The starting design is a nanobody modelled against an antibiotic biosynthesis monooxygenase from Actinomycetes. It sits across a helical stretch of the target and the loop and strand that follow.

Target: MSVGQDATTAGPVVESVELHVAAGAEAAFEAAVAEAEPLFRDGGATSFALSRQVEDPARYRLLIGWRTLEDHTVAFRESDSFLAWRALVTPHLAQLPAATHWSAV

Starting binder: EVQLVESGGGVVQPGGSLRLSCAASGFTFDDYFDAWYRQAAGIERELIASIDSKGRALYVDSVKGRFTISRDNSENTMYLQMNSLRAEDTGLYYCARYDGYFGKKQYWGQGTLVTVSS

Every structure here is predicted, and the effect of each swap is inferred from computation rather than measured. Numbering runs sequentially along each chain, not by an antibody scheme.

Several binder residues surround target R86: D52 in CDR2 forms a salt bridge with it, S50 makes a hydrogen bond, and F33 and L58 lie against it while also reaching target F82 and A87, respectively. Binder D31 in CDR1 pairs with target R77, and binder K54 and R56 rest on target E78 and L83. Further along, binder Y37, Y98 and G103 hydrogen-bond to the target backbone from L96 to A99.

Each candidate is built on the working design, the best so far, and its swaps carry forward only if it is predicted to bind better.

## Candidate 1: S50G and D52S

Adding S50G and D52S to the binder should make predicted binding weaker. Both CDR2 positions hold target R86 in the working design. Glycine has no hydroxyl to offer, and serine cannot replace aspartate's charge. No reliable pose emerges, so a poorer grip on the arginine is only an inference.

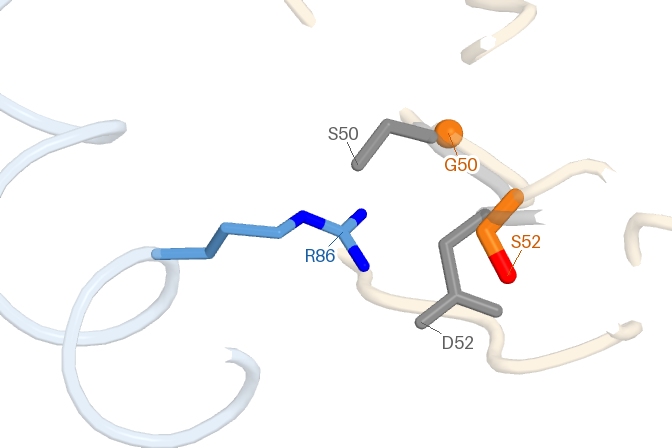
S50G and D52S are laid onto the earlier pose beside target R86, with old side chains gray, new ones orange and target residues blue. Each close-up shows one of several predicted models, with close polar atoms joined by dashes; the text follows the consensus of the predictions, so the two can differ.

## Candidate 2: D52G and L58M

The variant with D52G and L58M gives a predicted loss of affinity. Glycine removes the acid that pairs with target R86, while flexible methionine replaces the leucine lying against target R86 and A87. Either could be costly, and the new contacts are uncertain.

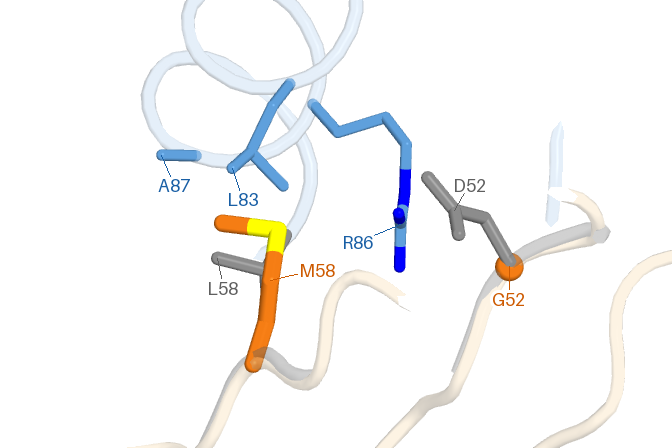
D52G and L58M are overlaid on the earlier pose near target L83, R86 and A87.

## Candidate 3: R56N and L58F

Taken together, R56N and L58F are expected to make the binder hold the target less tightly. The swaps shorten the CDR2 side chain on target L83 and put a rigid ring where leucine meets target R86 and A87. The ring might crowd the helix, but the modelled placement is too doubtful to tell.

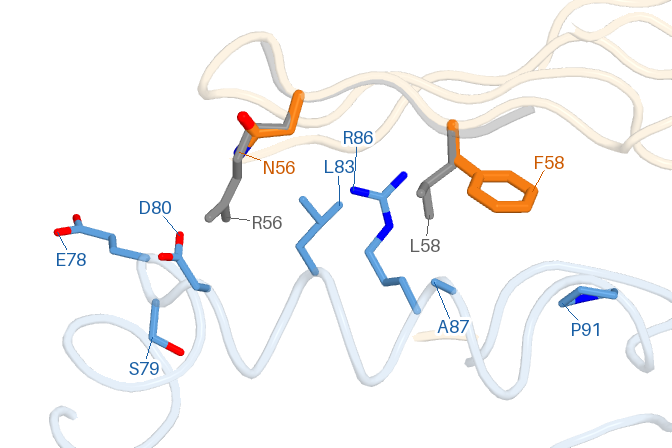
R56N and L58F are superimposed on the earlier pose around target L83, R86 and A87.

## Candidate 4: S50G and L58I

With S50G and L58I, predicted binding is weakened relative to the working design. The hydroxyl that bonds to target R86 goes again. Isoleucine matches leucine in size but branches nearer the backbone, which may alter the fit against target R86 and A87. There is no dependable pose to check either idea.

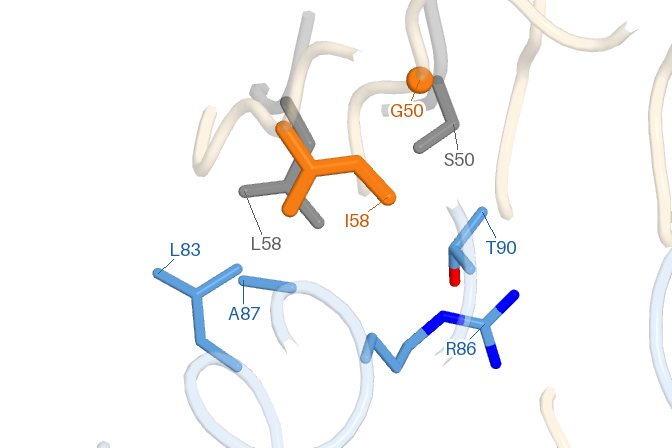
S50G and L58I appear with target L83, R86, A87 and T90.

## Candidate 5: S50Q and G103M

For binding to the target, S50Q with G103M is predicted to be detrimental. Both swaps enlarge small residues at close contacts: binder S50 bonds to target R86, and G103 in CDR3 pairs backbone to backbone with target A99. Extra bulk could disturb either spacing, though the candidate cannot be placed with confidence.

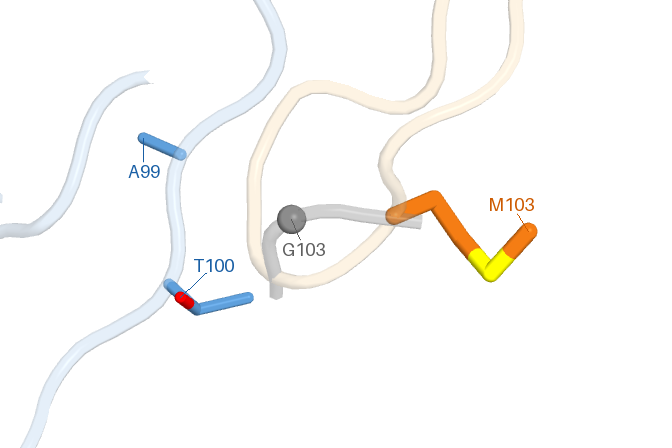
G103M is shown beside target A99 and T100.

## Candidate 6: D52E and Q106G

Introducing D52E and Q106G is expected to weaken binding. Glutamate keeps the charge that attracts target R86 but carries it one carbon further out, and salt bridges depend on geometry. Binder Q106 in CDR3 only grazes target L96, yet glycine there could loosen the loop. The uncertain pose leaves both explanations open.

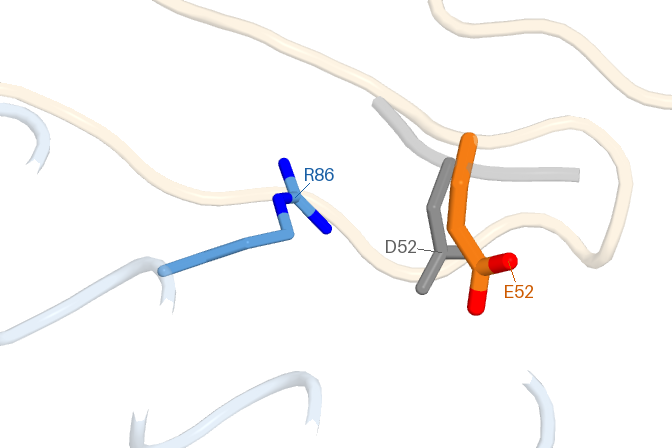
D52E is laid onto the earlier pose next to target R86.

## Candidate 7: F33R

The F33R variant brings a predicted affinity loss. In the working design, this CDR1 ring lies against target F82 and R86. Arginine would give up nonpolar surface and bring a positive charge close to another. That mismatch is a plausible cause, although no trustworthy structure shows it.

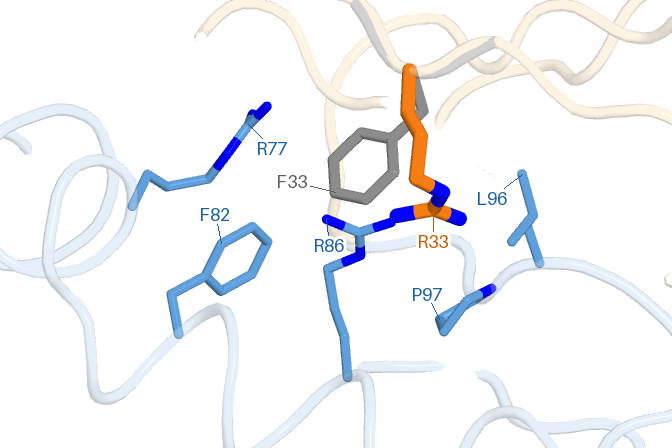
F33R is overlaid on the earlier pose among target R77, F82, R86 and L96.

## Candidate 8: F33N and Y98W

The candidate carrying F33N and Y98W is predicted to bind less tightly than the working design. Small, polar asparagine is a poor substitute for a ring covering target F82 and R86. In CDR3, tryptophan lacks the hydroxyl of Y98, a residue that lies along target L96 to A98 and bonds to the backbone there. Where the replacements settle is unclear.

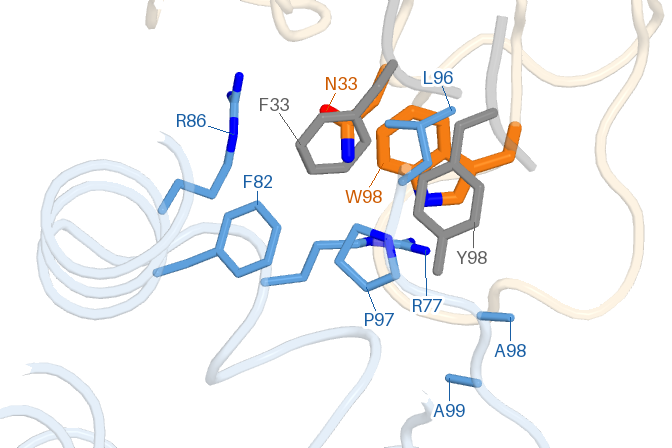
F33N and Y98W appear with target F82, R86 and L96 through A99.

## Candidate 9: F102Y

With F102Y, predicted binding is improved relative to the working design. Phenylalanine at this CDR3 position only brushes target A99. Tyrosine hydrogen-bonds to target W85, lies against target P97 and A98, and pairs its backbone with that of target A99. Binder S50 also gains contact with target L96.

The added hydroxyl probably gives the ring a polar anchor, helping the loop settle along the strand. F102Y joins the working design.

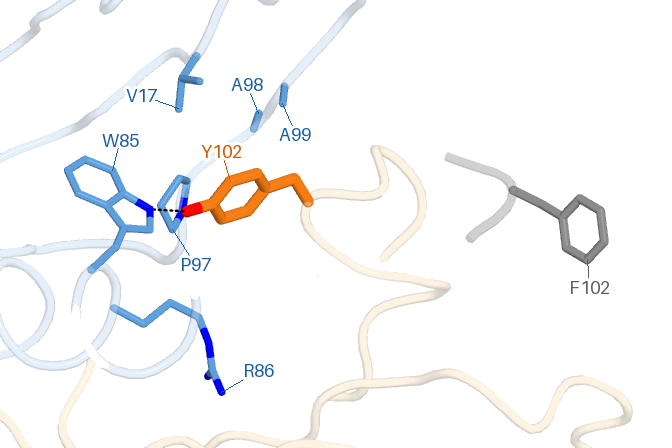
F102Y is shown near target W85, P97, A98 and A99, with the old binder laid onto the new pose.

## Candidate 10: F33N and Y102W

For binding, F33N with Y102W is expected to be strongly detrimental. Binder position 33 loses the ring resting on target R86, and position 102 loses the hydroxyl that reaches target W85. No convincing pose results, and this candidate alone cannot divide the cost between the swaps.

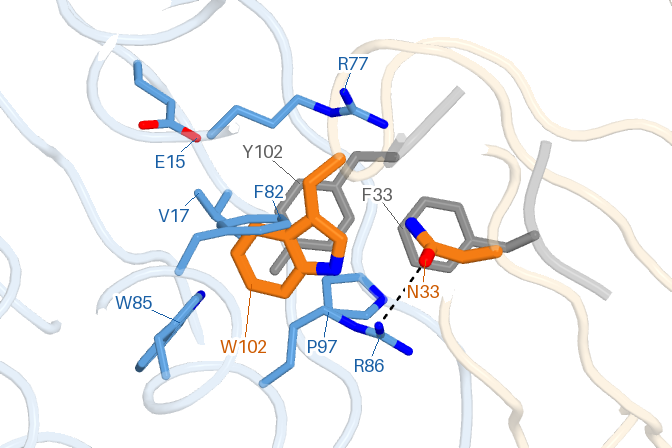
F33N and Y102W are drawn with target F82, W85, R86 and P97.

## Candidate 11: F33D and K54I

Adding F33D and K54I is predicted to make binding weaker. An acid near target R86 might look attractive, but binder D52 already supplies one, and aspartate gives up the broad face of F33. Binder K54 in CDR2 has little contact with target E78 to lose. Lost packing is a reasonable guess, with no reliable pose to support it.

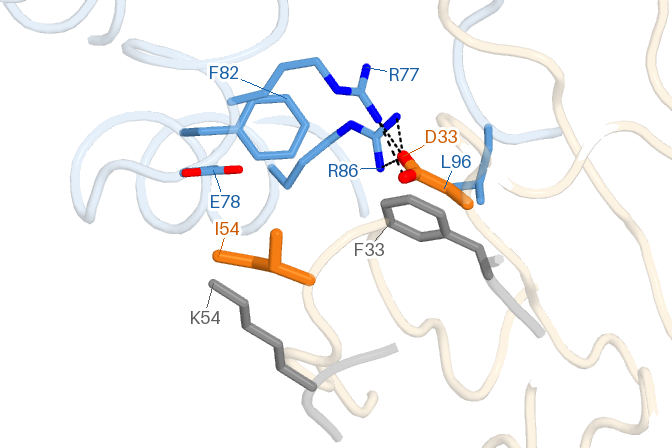
F33D and K54I appear near target R77, E78, F82 and R86.

## Candidate 12: Y101W and Y102V

Combining Y101W and Y102V leads to a predicted drop in affinity. Binder Y101 rests on target R77 and F82, whereas tryptophan meets target V74 instead. Valine at 102 gives up the tyrosine's hydrogen bonds and packing, and merely skims target T73, A99 and H101. CDR3 appears to shift into a thinner contact with the target.

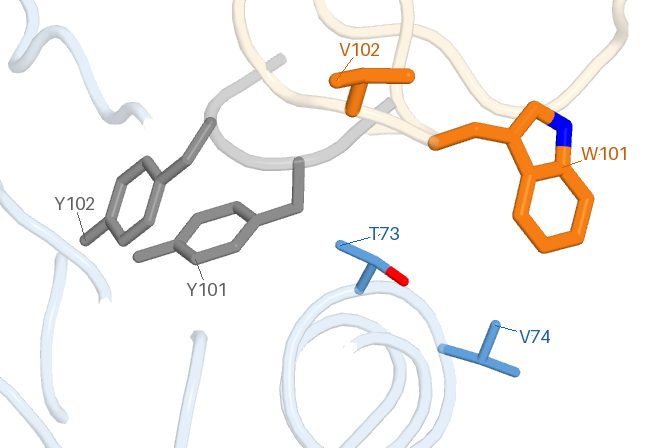
Y101W and Y102V are shown by target T73 and V74, with the old binder laid onto the new pose.

## Candidate 13: F33L and Y102W

Taken together, F33L and Y102W are expected to make the binder hold the target more tightly. Leucine at 33 meets target L96, where phenylalanine lay on target R86. Tryptophan at 102 loses the hydrogen bonds to target W85 and A99 but spreads across target F82, R86, L96, P97 and A98.

Candidate 10 differs only in having asparagine at 33, so leucine is much preferred in this setting, probably because it keeps the patch nonpolar. Both swaps enter the working design.

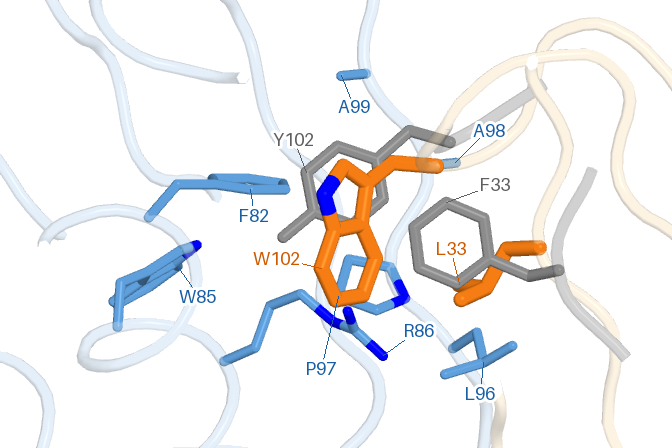
F33L and Y102W are drawn among target F82, R86, L96, P97 and A98.

## Candidate 14: Y98L

With Y98L, predicted binding is greatly weakened relative to the working design. By this stage binder Y98 lies against target L96, and leucine does the same, so the contacts do not explain the loss. The aromatic ring may help support the shape of CDR3.

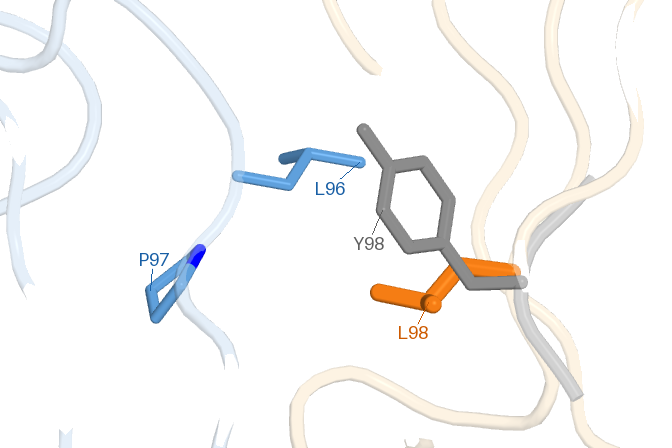
Y98L is shown beside target L96 and P97.

## Candidate 15: A35K and G103N

For binding to the target, A35K with G103N is predicted to be highly detrimental. Binder A35 in CDR1 just reaches target L96, and G103 skims target P97 to A99. Light contact need not mean spare room: lysine could bury a charge, and asparagine could restrict the loop's backbone. The pose is too uncertain to confirm either.

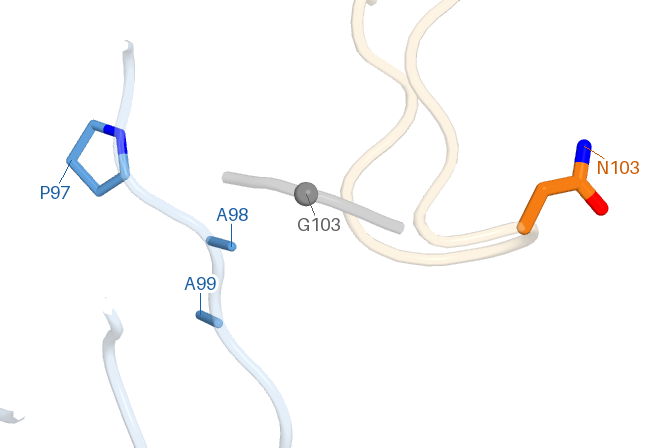
G103N is superimposed on the earlier pose by target P97, A98 and A99.

## Candidate 16: Y101D and W102P

Putting Y101D and W102P into the binder is expected to make binding far weaker. Together these CDR3 rings cover target R77, F82, R86 and L96 to A98. The swaps remove both, and proline also constrains the backbone. No credible pose is found, but losing so much packing surface is a likely cause.

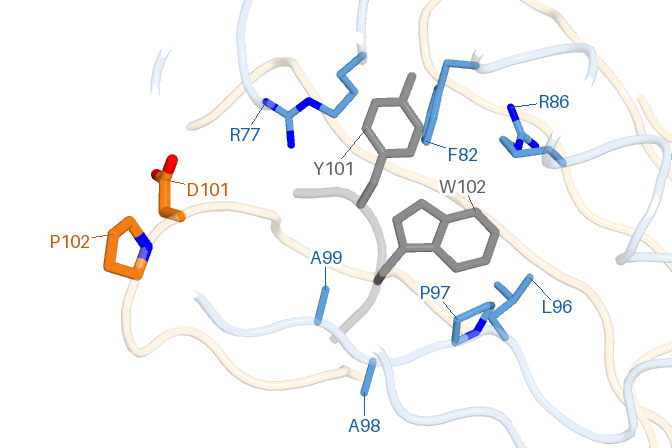
Y101D and W102P are laid onto the earlier pose near target R77, F82, R86 and P97.

## Candidate 17: S50M

The S50M variant gives a large predicted loss of affinity. Binder S50 hydrogen-bonds to target R86, and methionine is longer and nonpolar. Crowding is plausible, though the new arrangement is unresolved. Glycine and glutamine here also belonged to losing pairs, which is consistent with a site suited to something both small and polar.

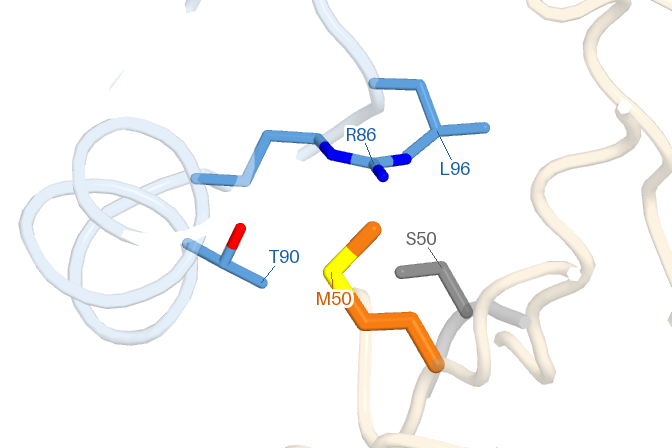
S50M appears with target R86, T90 and L96.

## Candidate 18: R56N and W102Y

The candidate carrying R56N and W102Y is predicted to bind far more tightly than the working design. Asparagine at 56 keeps the contact with target L83. Tyrosine at 102 gives up target L96 but retains target F82, R86, P97 and A98, and adds packing and a backbone hydrogen bond with target A99. Binder Y101 now reaches target R86, while binder S50 loses its hydrogen bond to that arginine.

Renewed strand pairing may help, as may less positive charge near target R86, but neither swap is tested alone. Both are carried forward.

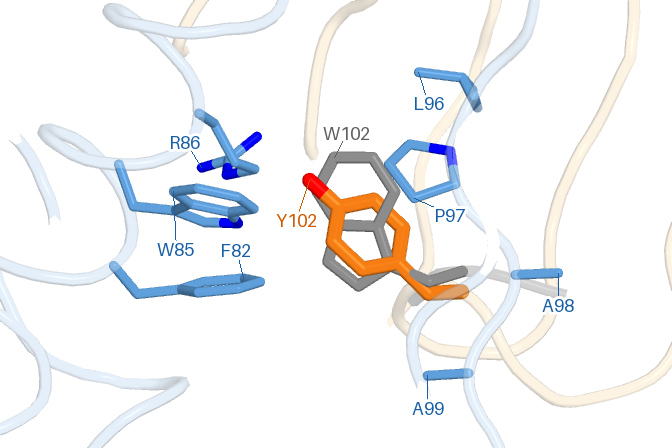
W102Y is shown among target F82, R86, P97, A98 and A99.

## Candidate 19: L33I and Y98S

With L33I and Y98S, computed binding is weakened relative to the working design. Isoleucine at 33 meets target F82 and R86 instead of L96, and serine at 98 scarcely reaches that leucine. Binder D31 gains a salt bridge with target R77, which seemingly does not make up for the thinner packing around target L96.

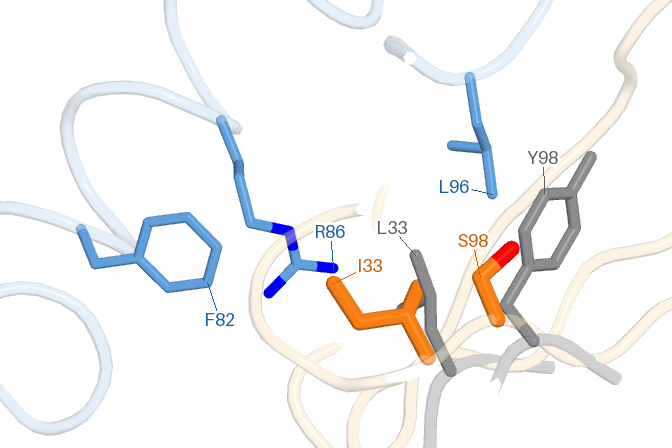
L33I and Y98S are drawn with target F82, R86 and L96.

## The resulting design

Candidate 18 is the best overall. It differs from the start by F33L, R56N and F102Y, and is predicted to bind far better, with a confidently modelled interface.

Final binder: EVQLVESGGGVVQPGGSLRLSCAASGFTFDDYLDAWYRQAAGIERELIASIDSKGNALYVDSVKGRFTISRDNSENTMYLQMNSLRAEDTGLYYCARYDGYYGKKQYWGQGTLVTVSS

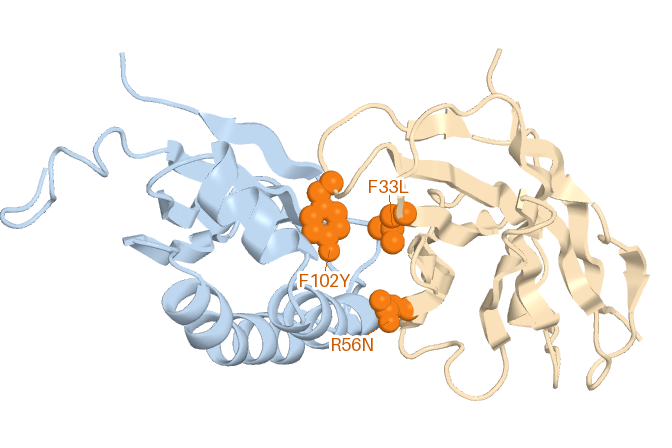
The whole final complex shows the target in pale blue and the binder in pale orange, with the F33L, R56N and F102Y side chains as orange spheres.

## What the predictions favor

On the helical side, the predictions favor surrounding target R86 with an acid and close packing. Binder D52 supplies the charge, L58 covers target R86, A87 and T90, and Y101 and Y102 lie against target F82 and R86. A neutral asparagine at binder position 56 is enough to meet target L83. The case for D52, L58 and Y101 rests on contacts and paired swaps, so their separate contributions are uncertain.

Along the loop and strand, the favored design encloses target L96 with binder L33, Y98 and framework L47. Binder Y37, L47 and D61 hydrogen-bond to the target backbone at L96, A94 and P91, respectively. Binder position 102 does best with an aromatic ring bearing a polar group: tyrosine outperforms phenylalanine, and tryptophan is workable alongside L33.

The predictions argue against charged or polar residues at binder position 33, added bulk at 50, and trading the ring at 98 for a smaller side chain. More tentatively, they discourage altering D52 or L58, enlarging A35 or G103, and stripping the aromatic rings from binder positions 101 and 102.